# Shaping a minibinder against radical fringe

How does a small protein hold a surface that offers bare backbone, oily patches and charged side chains close together? Polar groups need partners to replace the water they lose, while hydrocarbons need a snug fit. That is the problem posed by this site on avian beta-1,3-N-acetylglucosaminyltransferase radical fringe.

Target sequence: DHMINTNCSAVHTRQALCCKMSVEYDKFLESGHKWFCHVDDDNYVNPRTLLRLLSAFSHSQDVYVGRPSLDHPIEAADHVQSDGSKTTVKFWFATGGAGFCISRGLALKMSPWASLGNFISTAERVRLPDDCTIGYIIEGLLEVKLLQRLQGESVLQQ

Starting binder, 66 residues: SRRRPPARRVLALRYASRAAGRHPYGIGIFLAELDERVAEALDRLLRRVRRSRAPFLVLEYRPPPQ

Co-folded model of the target and the binder:
């Protein structure tokens, strides 16, 4: 067995969770793998159902699948413009608790805001938890829509 | 690098965020292929990850030699 120390705090805070998600993203990119899924360990994952779901898509396309956390989009302050005004972005995000998956093609496009410590900076700028920050980058910045393909399936149940 | 390491089919990565008896660890699942051998390997890896008490754990599946 091989263990990787994230050097992130073990406490349950927004900052510590974002630190761990940042490491997870970086490890995914380094690995050369084609699909990245995240799930809480108290949820059941049916491996065959998960793989069948992902087989419906190409890993080279922009794919973000999961269960939306809320029945409405949330907002984030995106950028302070040169005139001092702020813009806001409305976006959907997949709940980390129920799980979500991202294709490698999409993950590569997330790199400016997610890789090598940038995920932590992005999360602090918008003041959002880790799963919300994922949705912010994907839907808010990259304008890729969350696909609801995990509802009602045993692969990624709450 | 132009050299590619041998293809890995699945990698299960767990990290911990322990909270007062409720909040669990997160599991990152990295997949290269989507076939039955990967499904079996993922099943085995998830069982090992869940049995582990370690706050952060990385498990790699390596294909058998050809």
């Amino acid at each position: 067995d091989h263990m990787i120390n994230t050097n992130c705090s073990a406490v349950h805070t927004r900052q510590a969770l974002c630190c761990k998600m940042s490491v997870e993203y970086d490890k995914f990119l380094e690995s050369g793998h084609k699909w990245f899924c995240h799930v809480d360990d108290d949820n059941y994952v049916n491996p065959r159902t998960l793989l069948r779901l992902l087989s419906a898509f190409s890993h080279s396309q922009d794919v973000y699948v999961g269960r939306p956390s809320l029945d409405h989009p949330i907002e984030a302050a995106d950028h302070v413009q040169s005139d001092g005004s702020k813009t806001t972005v409305k976006f959907w995000f997949a709940t980390g608790g129920a799980g979500f998956c991202i294709s490698r093609g999409l993950a590569l496009k997330m790199s400016p805001w997610a890789s090598l410590g940038n995920f932590i900076s992005t999360a602090e700028r918008v003041r959002l938890p880790d799963d919300c920050t994922i949705g912010y980058i994907i839907e808010g910045l990259l304008e890729v829509k969350l696909l609801q393909r995990l509802q009602g399936e045993s692969v990624l149940q709450q | 690098s132009r050299r590619r390491p041998p293809a890995r089919r699945v990698l299960a990565l767990r990290y911990a965020s322990r909270a007062a008896g409720r909040h669990p660890y997160g599991i990152g699942i990295f997949l290269a292929e989507l076939d039955e051998r990967v499904a079996e390997a993922l099943d085995r890896l998830l069982r090992r990850v869940r049995r582990s008490r370690a706050p952060f754990l990385v498990l790699e599946y390596r294909p058998p030699p050809q």

The structures and binding effects described here come from computation, not observation.

The binder's second strand pairs with the target strand running from Lys34 to Val39, with its helix, loops and other strands alongside. All substitutions are in the binder. Each mutant is compared with the baseline, the best design so far.

## Ala32Asp/Glu40Gln

Q: Is Ala32Asp/Glu40Gln predicted to weaken the interaction?

A: No, the modelled interaction is essentially unaffected. Loop residue Ala32 only grazes target His33 and Lys34, whereas aspartate hydrogen-bonds to the histidine and the lysine's backbone. Such bonds may only repay the cost of displacing water. Helix position 40 stays marginal, and the baseline stands.

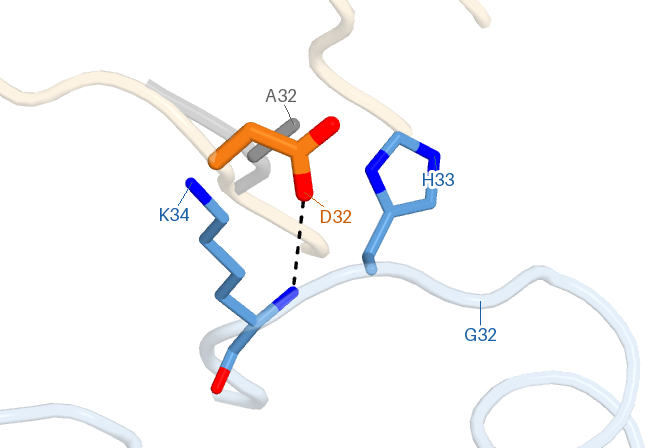
Ala32Asp beside target Gly32, His33 and Lys34, with the old side chain gray, the new one orange and target residues blue. Throughout, dashed lines are the polar contacts of just the one model drawn; only those that persist from model to model count as bonds in the text.

## Arg8Leu/Glu40Arg

Q: If Arg8Leu/Glu40Arg were the only difference from the baseline, would predicted binding stay the same?

A: No, it would increase greatly. Position 8, on the first strand, still only brushes target His33, and helix position 40 loses its faint contact with target Arg48. However, the pose shifts, bringing binder Pro5 and Pro6 against target His33. The benefit may be indirect, and neither substitution can be credited alone. Both enter the baseline.

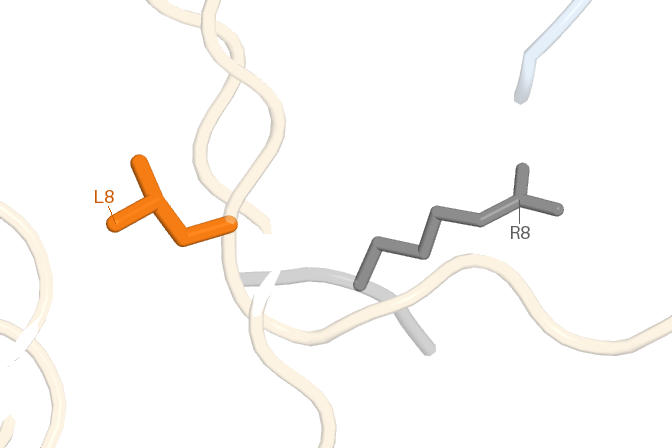
Arg8Leu, with the old binder laid onto the new pose and no target residue near enough to draw.

## Ala16Pro/Gly26Arg

Q: Is Ala16Pro/Gly26Arg a predicted upgrade for binding?

A: No, it is a sideways move. The loop proline settles against target Ala10. On the second strand, arginine reaches target Leu17 and His38 and forms salt bridges with target Asp40 and Asp130, far beyond glycine's reach. Immobilizing and dehydrating a long charged chain may cancel the gain. Neither substitution is kept.

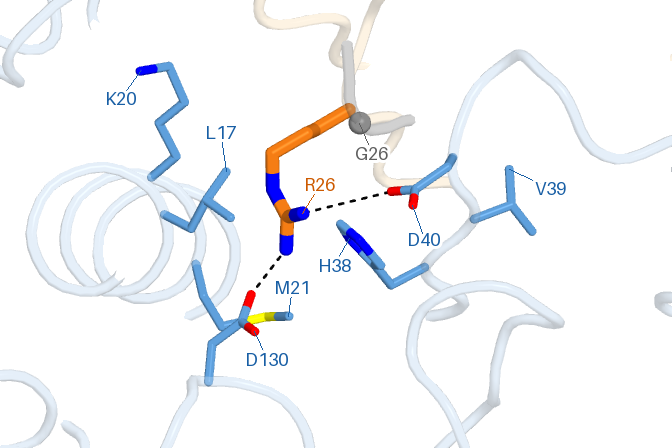
Gly26Arg among target Leu17, His38, Asp40 and Asp130.

## Ile27Glu/Pro55Tyr

Q: How does predicted binding shift, if at all, with Ile27Glu/Pro55Tyr?

A: It shifts sharply downward, with no reliable pose. Baseline Ile27 pairs its backbone with target Val39 and rests against target Asp41, so glutamate would plausibly put like charges together. Loop residue Pro55 has no lasting target contact, but replacing it could disturb the fold. The mutant is dropped.

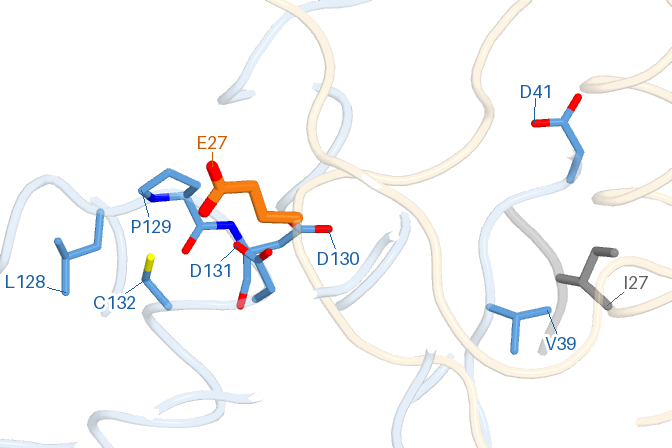
Ile27Glu laid onto the earlier design's pose, near target Val39, Asp41, Asp130 and Asp131.

## Leu13Trp/Tyr15Trp

Q: Does Leu13Trp/Tyr15Trp raise, lower or preserve predicted binding?

A: It preserves it. First-strand position 13 trades target Ile4 for Thr6 while still touching target Lys20 and Glu24. In the following loop, Trp15 keeps tyrosine's contacts and adds target Val11 and Ala16. The surface seems to accommodate larger rings without rewarding them, and the baseline stays.

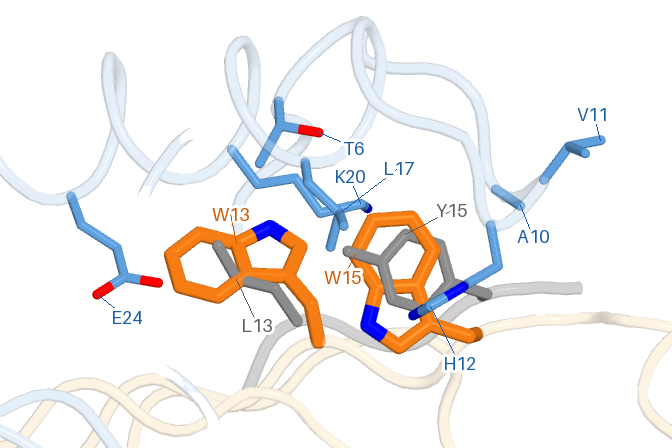
Leu13Trp and Tyr15Trp near target Thr6, Ala10, Val11, His12, Lys20 and Glu24.

## Leu13Gln/Gly26Pro

Q: What is Leu13Gln/Gly26Pro expected to do to binding?

A: It enhances predicted binding. Leu13 lies against target Ile4, Lys20 and Glu24; glutamine instead hydrogen-bonds to the backbone of target Lys20 and touches Val23. Pro26 also meets target Lys20, where glycine only skimmed target His38 and Val39. A well-placed amide and a stiffer backbone could both help, though their shares are unknown. Both join the baseline.

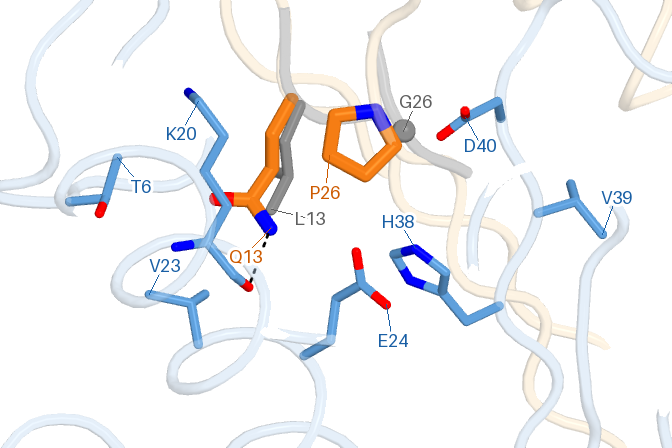
Leu13Gln and Gly26Pro near target Lys20, Val23, Glu24, His38 and Val39.

## Leu34Gln/Phe56Ile

Q: Does Leu34Gln/Phe56Ile weaken the modelled interaction?

A: No, it is about as strong. Loop residue Leu34 covers target Trp35, Leu51, Leu54 and Ser55; glutamine exchanges this for a hydrogen bond to the serine. Third-strand position 56 lets go of target Ile4 and Thr6. These hydrophobic contacts appear dispensable, or their loss is offset. The baseline holds.

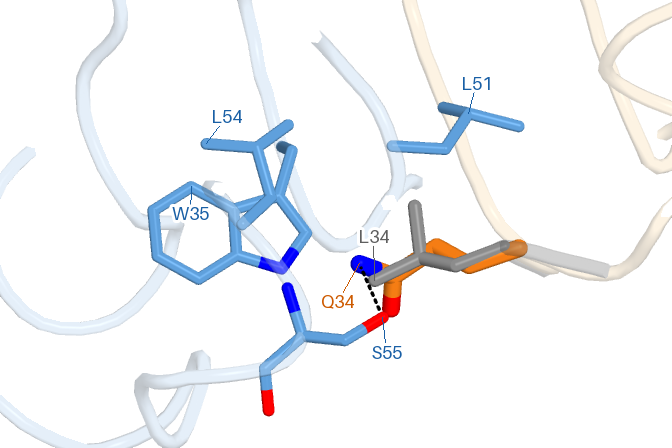
Leu34Gln beside target Trp35, Leu51, Leu54 and Ser55.

## Ile27Phe/Arg48Lys

Q: With Ile27Phe/Arg48Lys as the only difference, would predicted binding remain the same?

A: No, it would decrease. Phe27 retains the strand pairing and extends its contacts to target Asp40. In the binder's helix, Lys48 loses arginine's salt bridge to target Asp1. The lost bridge or an awkward fit of the ring could be responsible, and neither substitution is retained.

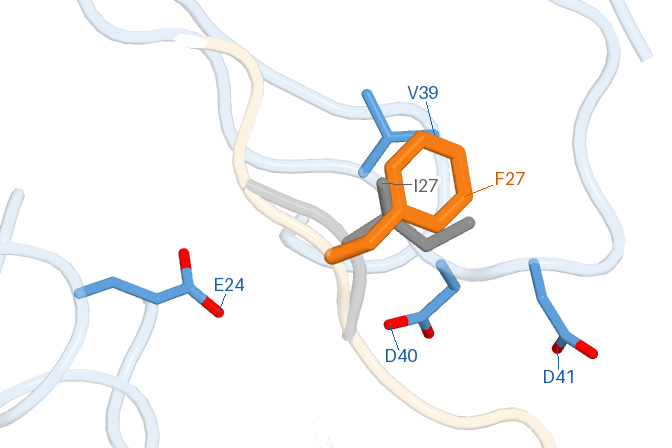
Ile27Phe near target Glu24, Val39, Asp40 and Asp41.

## Tyr25His/Phe30Met

Q: For predicted binding, is Tyr25His/Phe30Met an upgrade?

A: No, it is a large downgrade. In the loop, His25 preserves the backbone bonds to target Asp41 and adds a hydrogen bond to target His12, but loses tyrosine's packing. Second-strand Phe30 nestles among target Lys27, Phe28, His33 and Phe36; methionine loses the last of these. The pose shifts, pulling binder Pro5 and Pro6 off target His33. A flexible chain may fill this aromatic pocket poorly. The mutant is discarded.

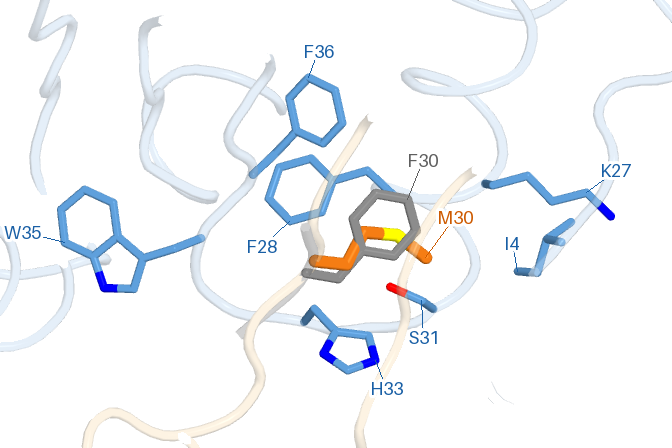
Phe30Met among target Lys27, Phe28, Ser31, His33 and Phe36.

## Leu8Val/Leu11Ile

Q: Which way does predicted binding shift with Leu8Val/Leu11Ile?

A: It does not shift appreciably. Val8 skims target His33 as leucine does, and position 11 moves from target Glu24 to Lys27. Both first-strand substitutions keep their hydrocarbon character, and the exact branching seems unimportant. The baseline is unchanged.

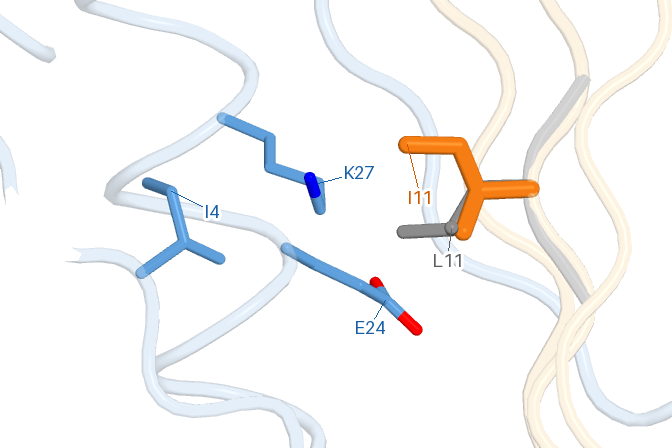
Leu11Ile near target Ile4, Glu24 and Lys27.

## Arg9Tyr/Leu42Met

Q: Is Arg9Tyr/Leu42Met predicted to raise, lower or preserve binding?

A: It is predicted to preserve it. First-strand Tyr9 leans on target His33 just as arginine does. In the helix, Met42 keeps target Pro47 and adds Leu50, while binder Glu36 and Ala39 lose packing against target Arg48. This looks like an even exchange, and it is not adopted.

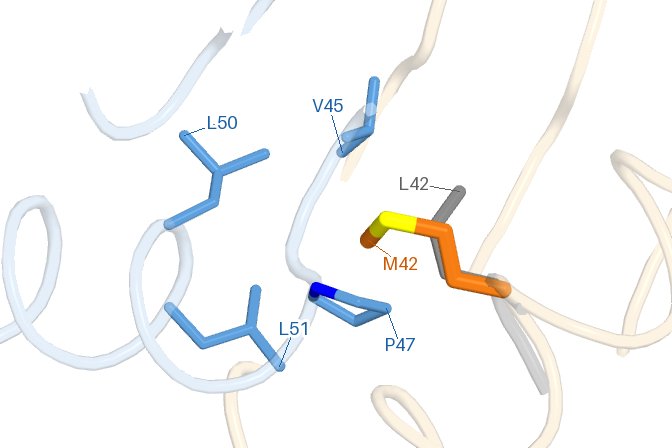
Leu42Met near target Val45, Pro47, Leu50 and Leu51.

## Ala7Ser/Leu34Phe

Q: What does Ala7Ser/Leu34Phe do to predicted binding?

A: It impairs it. First-strand position 7 remains barely in reach of target His33, and Phe34 touches the same residues as leucine. Nearby, binder Leu31 loses its packing on target Trp35, and binder Pro5 leaves target His33. Since glutamine is tolerated at 34, the ring's bulk may be crowding a neighbor, although serine could contribute. Neither is kept.

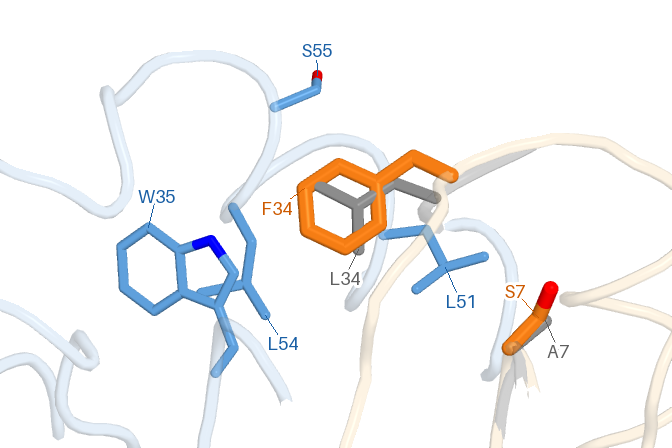
Ala7Ser/Leu34Phe, with target Trp35, Leu51, Leu54 and Ser55 drawn.

## Ala16Pro/Ala19Arg

Q: Should Ala16Pro/Ala19Arg be expected to weaken the interaction?

A: No, the predicted interaction hardly changes. Ala16 in the current baseline makes a backbone hydrogen bond with target Ala10. Proline, which lacks an amide hydrogen, packs there instead, apparently a fair trade. Loop position 19 has no steady partner either way. The baseline remains.

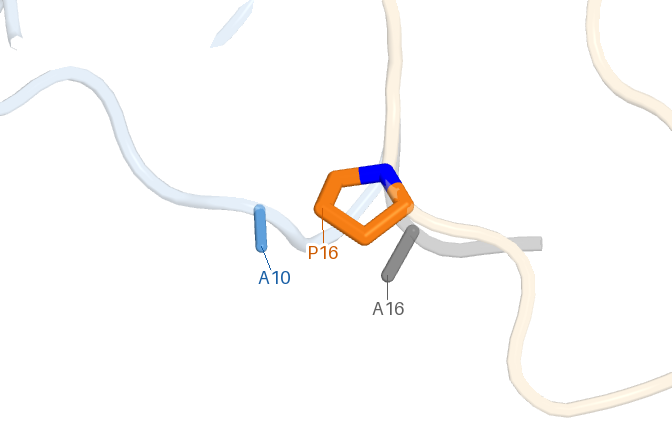
Ala16Pro beside target Ala10.

## Gln13Lys/Leu59Phe

Q: If only Gln13Lys/Leu59Phe were introduced, would predicted binding stay the same?

A: No, it would fall steeply. Lys13 gains a salt bridge to target Glu24 but gives up glutamine's bond to the target Lys20 backbone, and binder Pro26 loses that lysine too. Third-strand Phe59 touches target Asp1 as leucine does. The new bridge may be poor compensation, especially beside another lysine, but the ring's role is unresolved. The mutant is set aside.

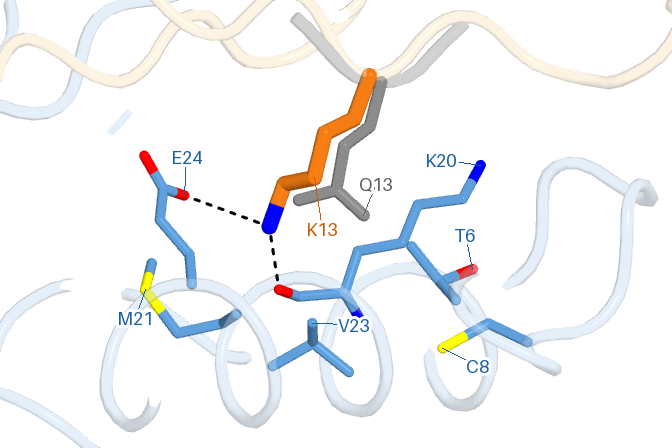
Gln13Lys near target Lys20, Val23 and Glu24.

## Leu8Lys/Phe30Met

Q: Does Leu8Lys/Phe30Met count as an upgrade in predicted binding?

A: No, it is a major downgrade. Lys8 has no stable target contact, and Met30 keeps target Phe28 and His33 but loses Lys27 and Phe36. The pose shifts, again detaching binder Pro5 and Pro6. Similar damage with different companion substitutions points toward the loss of Phe30, though it is never changed alone. The baseline stands.

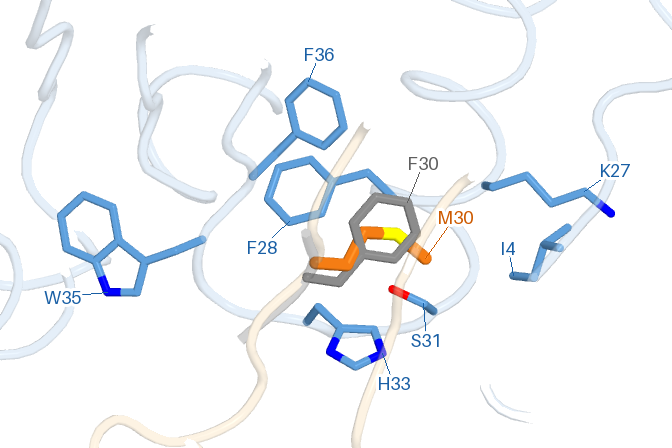
Phe30Met near target Lys27, Phe28, His33 and Phe36.

## Tyr25Phe/Leu46Met

Q: How does Tyr25Phe/Leu46Met shift modelled binding, if at all?

A: It stays about level. Phe25 reproduces tyrosine's packing and backbone bonds with target Asp41, suggesting the hydroxyl is unnecessary. In the helix, Met46 touches target Val45 more lightly than leucine, with no evident penalty. Neither is carried forward.

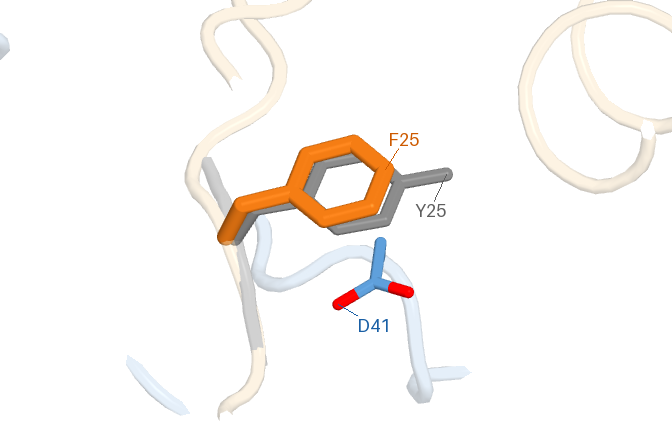
Tyr25Phe beside target Asp41.

## Glu36Asp/Leu46Pro

Q: Does Glu36Asp/Leu46Pro raise, lower or preserve computed binding?

A: It lowers it drastically, leaving no trustworthy pose. Baseline Glu36 forms a salt bridge with target Arg48, which shorter aspartate might miss. Leu46 rests on target Val45, and since methionine is tolerated there, proline's tendency to break helices is a plausible cause. The mutant is dropped.

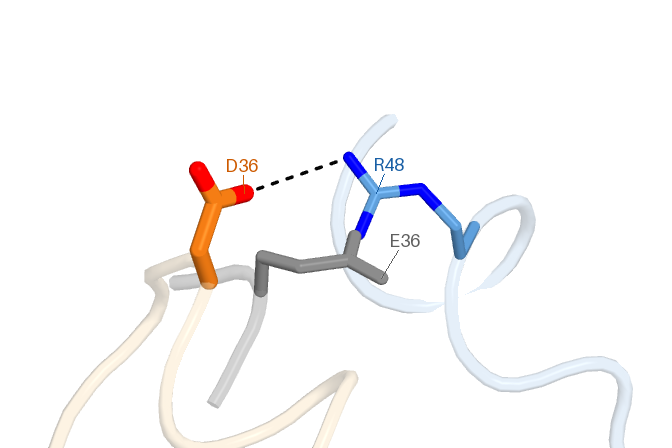
Glu36Asp with target Arg48.

## Leu11Asn/Leu31Gln

Q: What effect is Leu11Asn/Leu31Gln predicted to have on binding?

A: It severely impairs predicted binding, and no dependable pose emerges. Baseline Leu11 lies against target Glu24. Leu31 pairs its backbone with target Lys34 and Trp35 while packing against that tryptophan and target Leu51. Polar amides on these strands probably sacrifice hydrophobic packing, within the fold or at the interface. Neither is kept.

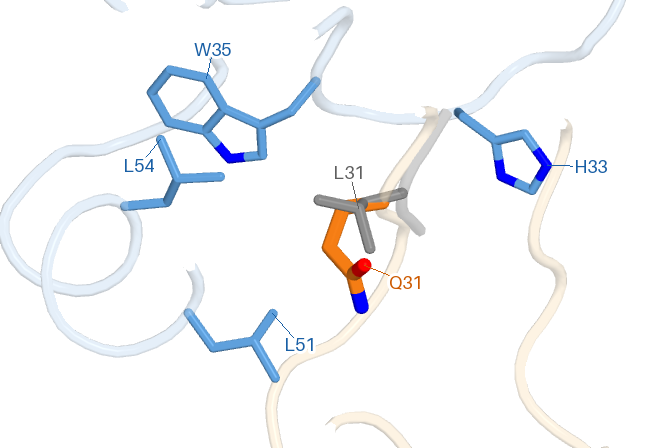
Leu31Gln with target His33, Trp35, Leu51 and Leu54.

## Gly28Ala/Leu59Val

Q: Is the interaction predicted to weaken with Gly28Ala/Leu59Val?

A: No, it is essentially unaffected. On the second strand, alanine's methyl group turns glycine's glancing approach into packing against target Glu24 and Phe36. Val59 still touches target Asp1. These small changes in size seem easily absorbed, and the baseline stays.

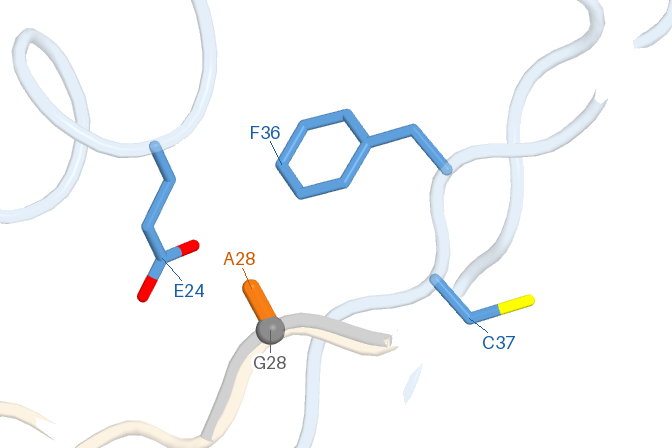
Gly28Ala near target Glu24, Phe36 and Cys37.

## What this target wants

The best design carries Arg8Leu/Glu40Arg and Leu13Gln/Gly26Pro. It is predicted to bind far better than the start, with a confidently modelled interface.

Final sequence: SRRRPPALRVLAQRYASRAAGRHPYPIGIFLAELDERVARALDRLLRRVRRSRAPFLVLEYRPPPQ

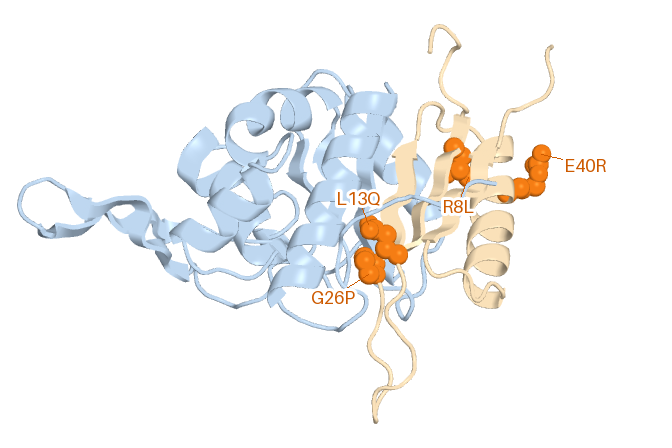
The whole final complex, target pale blue and binder pale orange, with side chains that differ from the start as orange spheres.

The predictions favor an intact backbone seam from binder positions 25, 27, 29 and 31 to target Asp41, Val39, Cys37, Trp35 and Lys34. Along it, they favor tyrosine or phenylalanine at binder position 25, isoleucine at 27, phenylalanine at 30 for the aromatic pocket, and leucine at 31 against target Trp35 and Leu51.

Around the seam, they favor Gln13 with Pro26 near target Lys20, Arg40 with a modest hydrocarbon at 8, and an aliphatic residue at 11. The binder's helix is best left unbroken, with its Glu36 and Arg48 reaching target Arg48 and Asp1 respectively.

They disfavor mutants carrying an acid or ring at 27, methionine at 30, polar amides at 11 and 31, lysine at 13 with phenylalanine at 59, phenylalanine at 34, or proline at 46. Because substitutions come in pairs, these individual preferences are inferences. Extra contacts alone often bring no predicted gain.